Substitutions in a minibinder against a bacterial phospholipase/carboxylesterase/thioesterase domain-containing protein

The starting design is an 88-residue minibinder that lays a strand and a helix against its target, a bacterial phospholipase/carboxylesterase/thioesterase domain-containing protein.

Target: MSFVLSCTMSDRIAAVGLVAAAHLLPWEWCTDRRPVPMIAFHGTADPEVPYNGGRTWVAPERFPSIPTWTANWARRNRCAPNPLDSAVAADVIRRAYTNCADDAAVVLYTVRGGGHTWPGGKPLPQWFAGRTTQSIDATSLMWAFFREHPLRRHAS

Starting design: QLVSLNFRVRVRSEDDLRRAADVLLEMLAESARFPLRGPPAVSRVEEDGPVRVSFTFEVRPDDDDDDDEEAIEEFRRAMRRALRRALR

Predicted complex (target, then binder):
């Protein structure tokens, strides 16, 4: 469980990007109070970290579905409760939570039929499993997101 | 059981971010000894100055042997060297 406690440095973390996240970060362990913007990418056919949650050999405990985990992050960022869904490609839905404290947006890209993969990246079959979409580029989207979310409320 | 590998780099452009991610993921994907198990995470870590990102990978070493720590450190150094070459 020690590696799942990565949310403890919010004063120094401007934003987080997660690809095929294991959801190994229980919300009750996050003691940081600053809202952290987050962008995430997850395939609905991910065999390693199931999109619909539950138990997996990757994690020792049961975890929530990716949409639920994302909504919990948005709640901690004090976003408006209702996200906006938009189709950004035939196989990709973008879910955005906005009107958050400190403008700390939470965005989930759901890849229908996508595997445990980096969208827009090479298919790396040894540890990536399943289909890698080329309809979006996670690196490009992360870069744009990081540029939009500097650490603005830094105390000097 | 799981070991965190963390790499912090200055990223000056989208191309820098792509090259860093590509080289790190390719080295992890080709490693028989350190299969990636947890989520790849990328964090922007800066209060001032240039954009710095931290790549964090959770790996599970193949087995429980006496030289795992040396092998992990050697692998971390190899990844850091490849990262520097990619971002020079």
């Amino acid at each position: 469980m020690s590696f799942v406690l990565s949310c403890t440095m919010s004063d120094r973390i401007a934003a987080v990007g997660l690809v095929a996240a294991a959801h190994l970060l229980p919300w009750e362990w996050c003691t940081d109070r600053r809202p952290v913007p987050m962008i995430a990418f997850h395939g609905t056919a991910d065999p390693e970290v199931p999109y619909n949650g539950g138990r997996t050999w990757v994690a020792p405990e049961r975890f929530p579905s990716i949409p639920t985990w994302t909504a919990n992050w948005a709640r901690r960022n004090r976003c408006a409760p209702n996200p906006l869904d938009s189709a950004v490609a035939a196989d990709v839905i973008r879910r955005a939570y906005t009107n958050c404290a400190d403008d700390a947006a939470v965005v989930l890209y759901t890849v229908r039929g996508g595997g445990h993969t980096w969208p827009g990246g090479k298919p790396l079959p040894q540890w990536f499993a399943g289909r890698t979409t080329q309809s979006i580029d996670a690196t490009s989207l992360m870069w744009a997101f990081f540029r939009e979310h500097p650490l603005r409320r830094h105390a000097s | 059981q799981l070991v965190s590998l963390n790499f912090r780099v200055r990223v000056r452009s989208e191309d820098d971010l792509r090259r860093a991610a590509d080289v790190l993921l390719e080295m992890l994907a080709e490693s028989a000894r350190f299969p990636l198990r947890g989520p790849p995470a990328v964090s922007r870590v800066e209060e001032d100055g240039p954009v710095r990102v931290s790549f964090t990978f959770e790996v599970r070493p193949d087995d429980d042997d006496d030289d795992d720590e040396e092998a992990i450190e050697e692998f971390r150094r190899a990844m850091r060297r490849a990262l520097r070459r990619a971002l020079r």

The binder's second strand pairs with a target strand, forming backbone hydrogen bonds to target Ala14, Ala15, Gly17 and Val19. Its first helix rests on target Trp118, Thr139 and Trp143. All structures and outcomes here are computed predictions, and none is a laboratory measurement. Each step alters the working design, meaning the best binder so far.

1. Q: Is predicted binding increased, decreased or unchanged by Ser13 to Ile with Val45 to Asp? A: Greatly decreased. Loop position 13 grazes target Trp143 either way. On the second strand, Val45 rests against target Arg12, whereas aspartate hardly engages it, and the binder shifts. Aspartate's poor fit to strands may be responsible, but neither substitution is tested alone.

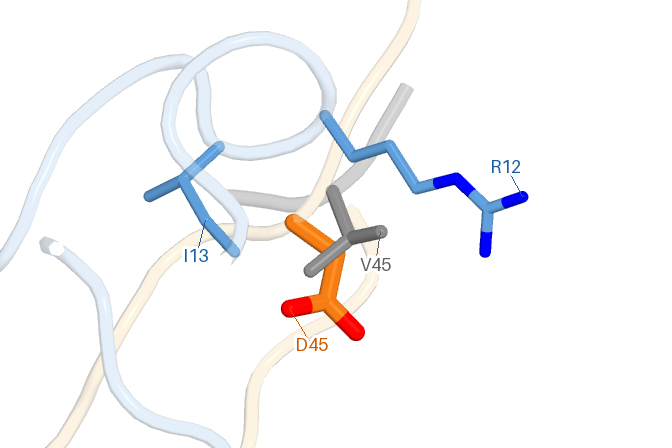
Val45 to Asp, with the old side chain gray, the new one orange, and target Arg12 and Ile13 blue. The close-ups each come from a single predicted structure, whose polar contacts are dashed; the text goes by what most predictions agree on, which may be fewer bonds.

2. Q: How would Arg44 to Phe change engagement with the target? A: Modelled engagement is unchanged. This strand position keeps its backbone bonds to target Ala14 and Ala15 but loses target Pro150 and a hydrogen bond to target Phe146, and the binder shifts. The backbone pairing may matter more than the arginine.

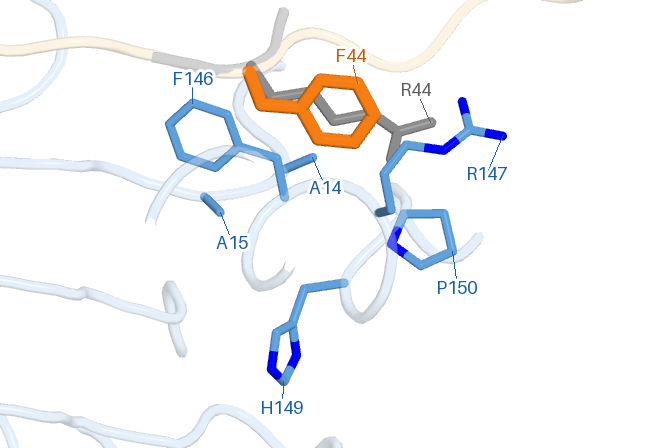
Arg44 to Phe, with target Ala14, Ala15, Phe146 and Pro150.

3. Q: True or false: Arg37 to Tyr would boost affinity. A: False; predicted affinity stays level. In this loop, tyrosine keeps target Trp57 and adds packing and a hydrogen bond with target Val58. Binder Pro40 loses its bond to target Val19, perhaps offsetting the gain.

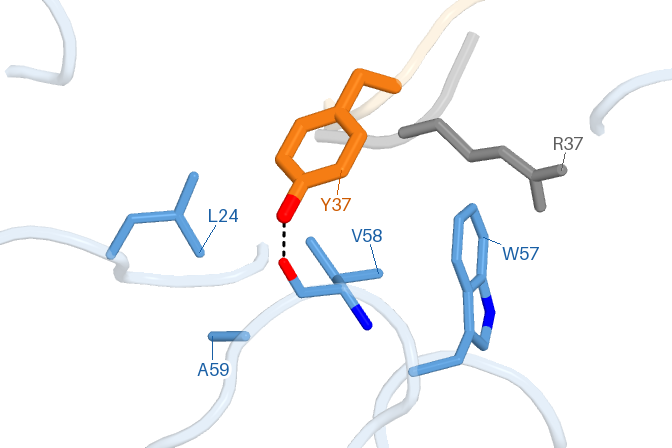
Arg37 to Tyr, with target Trp57 and Val58.

4. Q: Would the Glu46 to Trp variant bind more weakly or more strongly than the working design? A: Probably neither; the predictions are roughly equal. The larger loop residue settles against target Arg12, which glutamate only skims, but the binder moves and loses packing against target Trp127 and Pro150.

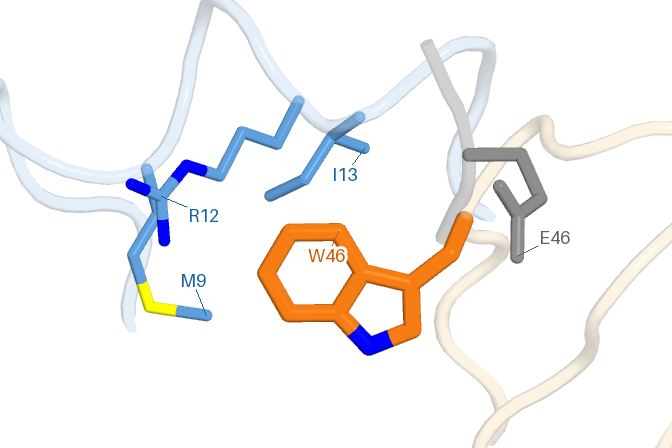
Glu46 to Trp near target Arg12 and Ile13, with the old binder laid onto the new pose.

5. Q: Hypothetically, would Leu17 to Phe with Ala29 to Gly make binding worse or better? A: Better, as modelled, and both first-helix substitutions enter the working design. Phe17 keeps leucine's contacts with target Thr139 and Trp143 and also reaches target Met142 and Phe146, plausibly filling this hydrophobic patch more fully. Gly29 trades packing against target Leu124 and Trp127 for a backbone bond to target Gln126. This step alone cannot divide the credit.

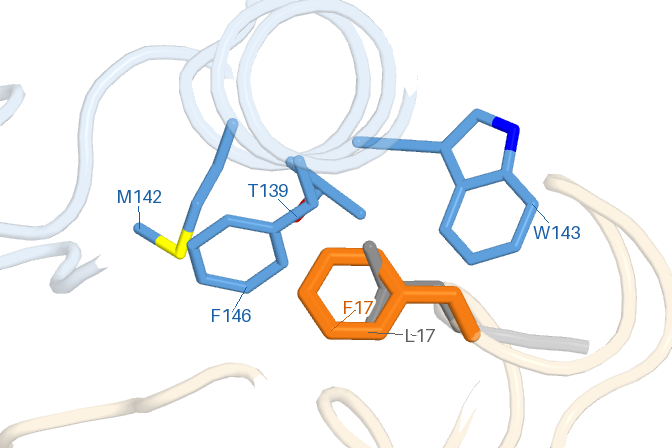
Leu17 to Phe, with target Thr139, Met142, Trp143 and Phe146.

6. Q: Is binding increased, decreased or unchanged by Ser13 to Gln with Pro39 to Lys? A: Unchanged, by prediction. Position 13 stays peripheral. On the strand, lysine keeps proline's contacts with target Ala21 and His23 but drops target Ala20 and Leu24, while binder Arg37 gains a salt bridge to target Glu48.

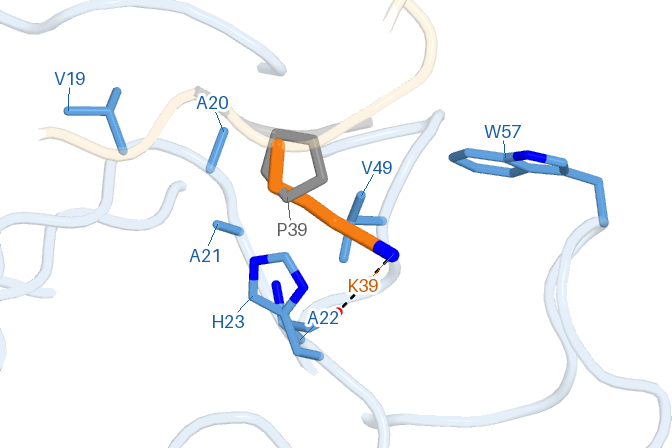
Pro39 to Lys, with target Ala20, Ala21 and His23.

7. Q: How would Glu58 to Lys change engagement? A: Computed engagement stays the same. Reversing this third-strand charge removes a hydrogen bond and packing with target Ser2, suggesting that those contacts contribute little.

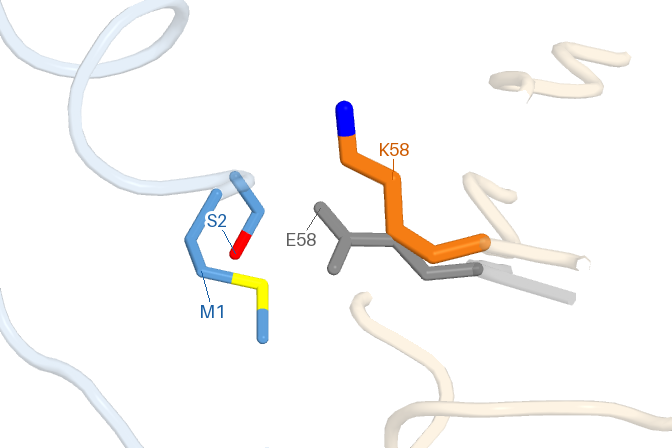
Glu58 to Lys, with target Met1 and Ser2.

8. Q: True or false: Val42 to Glu would raise affinity. A: False; expected affinity holds steady. Valine pairs with target Gly17 and nestles against target Met142 and Phe146. Glutamate instead hydrogen-bonds to target Ser2 and leans on target Val16. The binder shifts, which may spare the charge from burial.

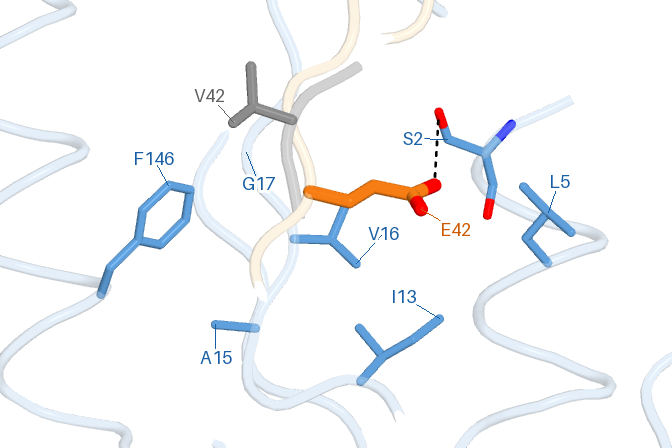
Val42 to Glu, with target Ser2, Val16, Gly17 and Phe146.

9. Q: Would the Arg37 to Ile variant bind more weakly or more strongly? A: About equally, the prediction suggests. Isoleucine lies against target Trp57 as arginine does, so a nonpolar surface may suffice there. Backbone bonds to target Gln126 and Val19 disappear elsewhere without evident cost.

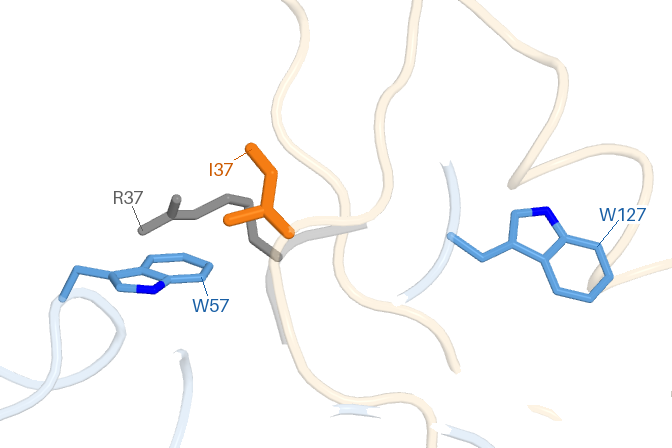
Arg37 to Ile, with target Trp57 and Trp127.

10. Q: Hypothetically, would Pro40 to Val make binding worse or better? A: Better, by prediction, and Val40 joins the working design. Both residues pair with target Val19 and touch target Trp118, so local contacts do not explain the gain. Valine generally suits strands better than proline and may steady this one. Elsewhere, salt bridges form to target Lys122 and Glu48, while contacts with target Gln126 and Trp127 lapse.

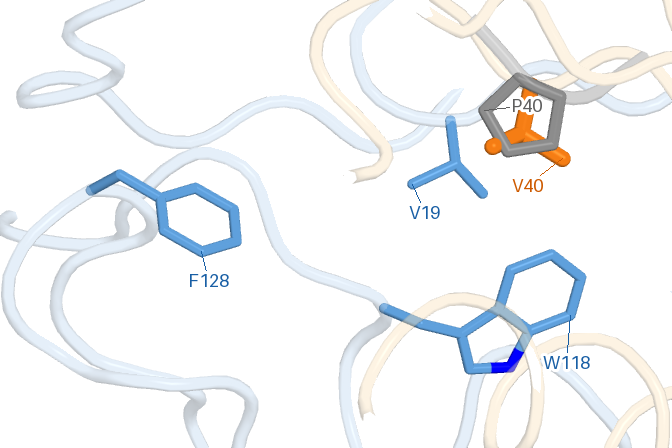
Pro40 to Val, with target Val19, Trp118 and Phe128.

11. Q: Is binding increased, decreased or unchanged by Ala21 to Ile with Ser43 to Ala? A: Unchanged, as computed. Both positions start with only glancing contacts. Helix residue Ile21 now meets target Trp118, and strand residue Ala43 pairs with target Ala14 and Ala15. Lost bonds from binder Arg37 to target His116 and from binder Glu46 to target Arg12 may cancel these gains.

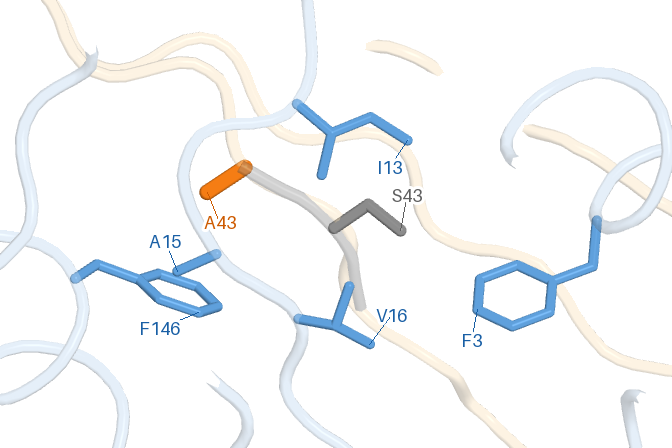
Ser43 to Ala, with target Ile13, Ala15, Val16 and Phe146.

12. Q: How would Glu47 to Gln change engagement? A: It leaves predicted engagement as it is. This loop glutamate has no stable partner on the target, and glutamine merely brushes target Asp11, so the charge seems unimportant.

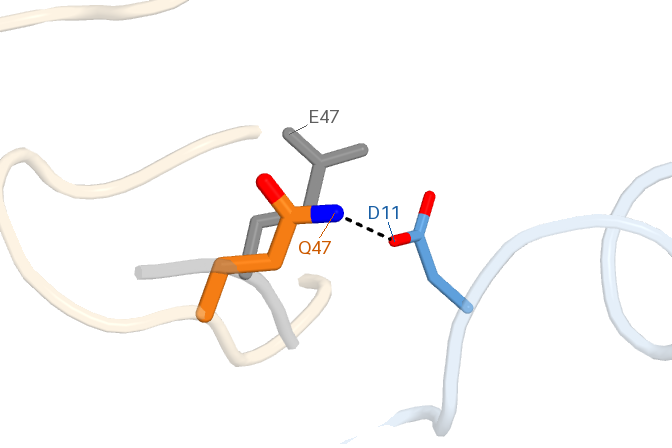
Glu47 to Gln, with target Asp11.

13. Q: True or false: Leu36 to His would boost affinity. A: False; modelled affinity stays level. The loop residue exchanges faint contacts with target His116 and Phe128 for packing against target Trp57, while neighbouring binder Arg37 loses its salt bridge to target Glu48.

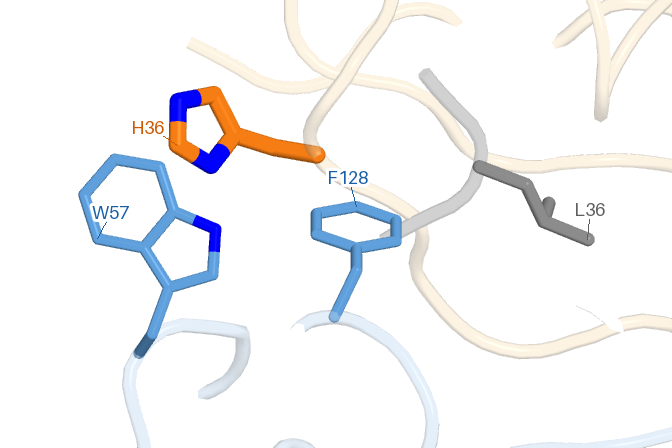
Leu36 to His near target Trp57 and Phe128, with the old binder laid onto the new pose.

14. Q: Would the Arg37 to Phe variant bind more weakly or more strongly? A: Most likely neither, by prediction. Arginine's contacts with target Glu48 and Trp57 go, the binder shifts, and the ring settles against target Val19, His116, Thr117 and Trp118. New packing may compensate for the lost salt bridge.

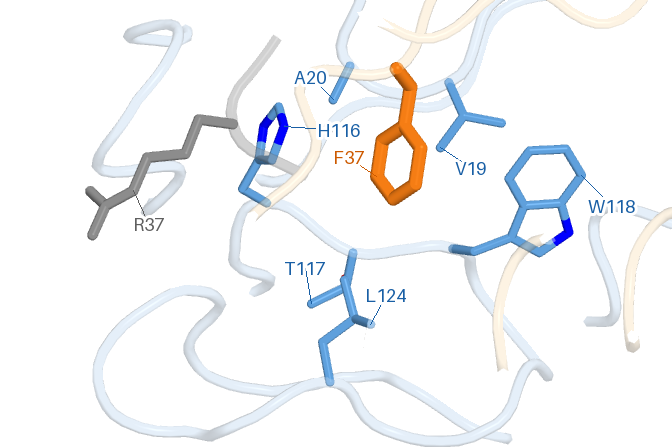
Arg37 to Phe near target Val19, His116 and Trp118, with the old binder laid onto the new pose.

15. Q: Hypothetically, would Arg8 to Met with Glu46 to Leu make binding worse or better? A: Neither, as modelled. First-strand position 8 makes no lasting target contact either way. Leu46 gives up glutamate's backbone bond to target Arg12 and its packing against target Arg12 and Leu151, which appear dispensable.

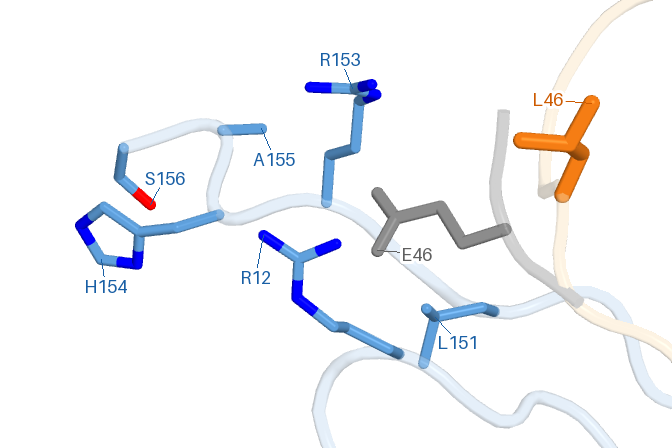
Glu46 to Leu, with target Arg12 and Leu151.

16. Q: Is binding increased, decreased or unchanged by Gly29 to Ala? A: Predicted binding is unchanged. The restored methyl group turns a light touch on target Leu124 into packing. Since undoing the glycine costs nothing evident, Phe17 probably accounts for the gain in step 5.

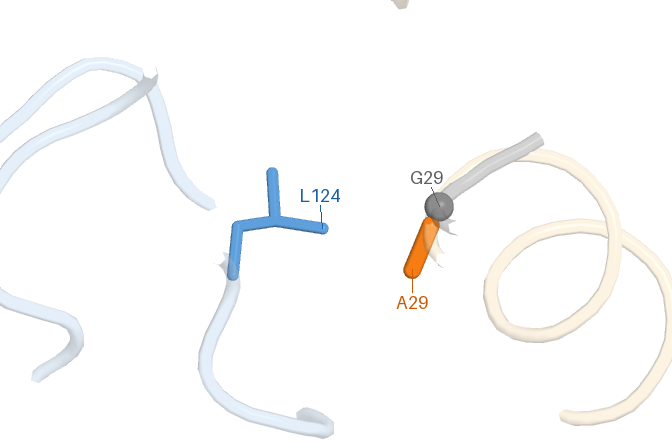
Gly29 to Ala, with target Leu124.

17. Q: How would Arg8 to Thr change engagement? A: No change is expected. Threonine suits a strand, but neither side chain makes steady contact with the target.

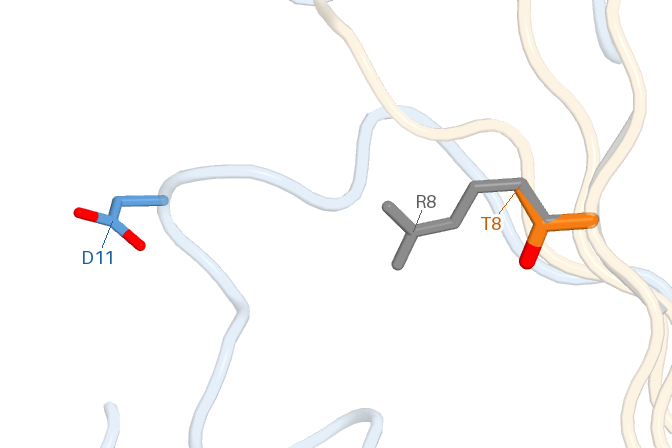
Arg8 to Thr, with target Asp11.

18. Q: True or false: Leu2 to Val would raise affinity. A: False; computed affinity stays level. The shorter loop side chain keeps target Trp57 and loses target Val58, apparently a minor contact.

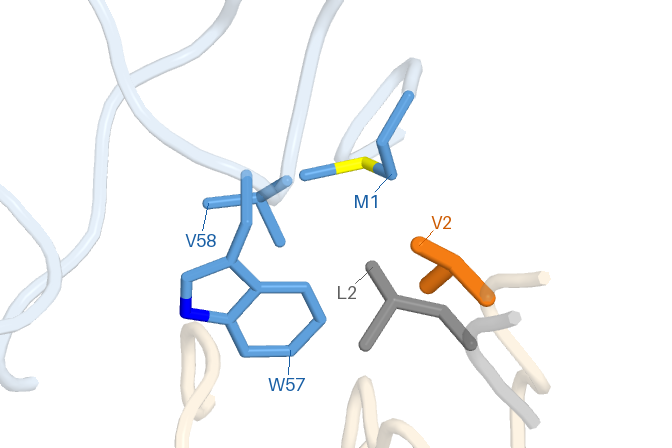
Leu2 to Val, with target Trp57 and Val58.

The best design overall is the working design from step 10. It carries Leu17 to Phe, Ala29 to Gly and Pro40 to Val, has a confidently modelled interface, and is predicted to bind better than the start.

Final design: QLVSLNFRVRVRSEDDFRRAADVLLEMLGESARFPLRGPVAVSRVEEDGPVRVSFTFEVRPDDDDDDDEEAIEEFRRAMRRALRRALR

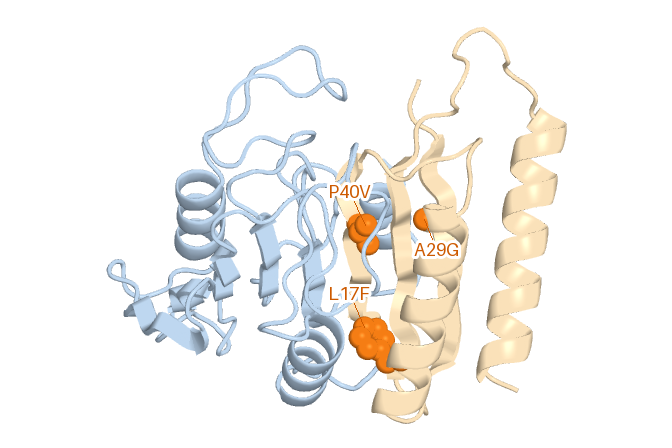
The final complex, with the target pale blue, the binder pale orange, and side chains that differ from the start as orange spheres.

Against this target, the predictions favor a binder strand whose positions 40, 42 and 44 pair with the target backbone between Ala14 and Val19, with valine preferred over proline at 40. They also favor a large hydrophobic side chain, here phenylalanine, at helix position 17, facing target Met142, Trp143 and Phe146. Around this core, binder Arg18 forms a salt bridge with target Asp137, as do binder Glu26 and Glu30 with target Lys122, although these positions are untested.

Binder positions 37, 42, 44 and 46 tolerate quite different side chains, and extra loop contacts bring no predicted gain. The change to avoid is Ile13 combined with Asp45, so the cautious choice is a polar residue at 13 and a strand-friendly valine at 45.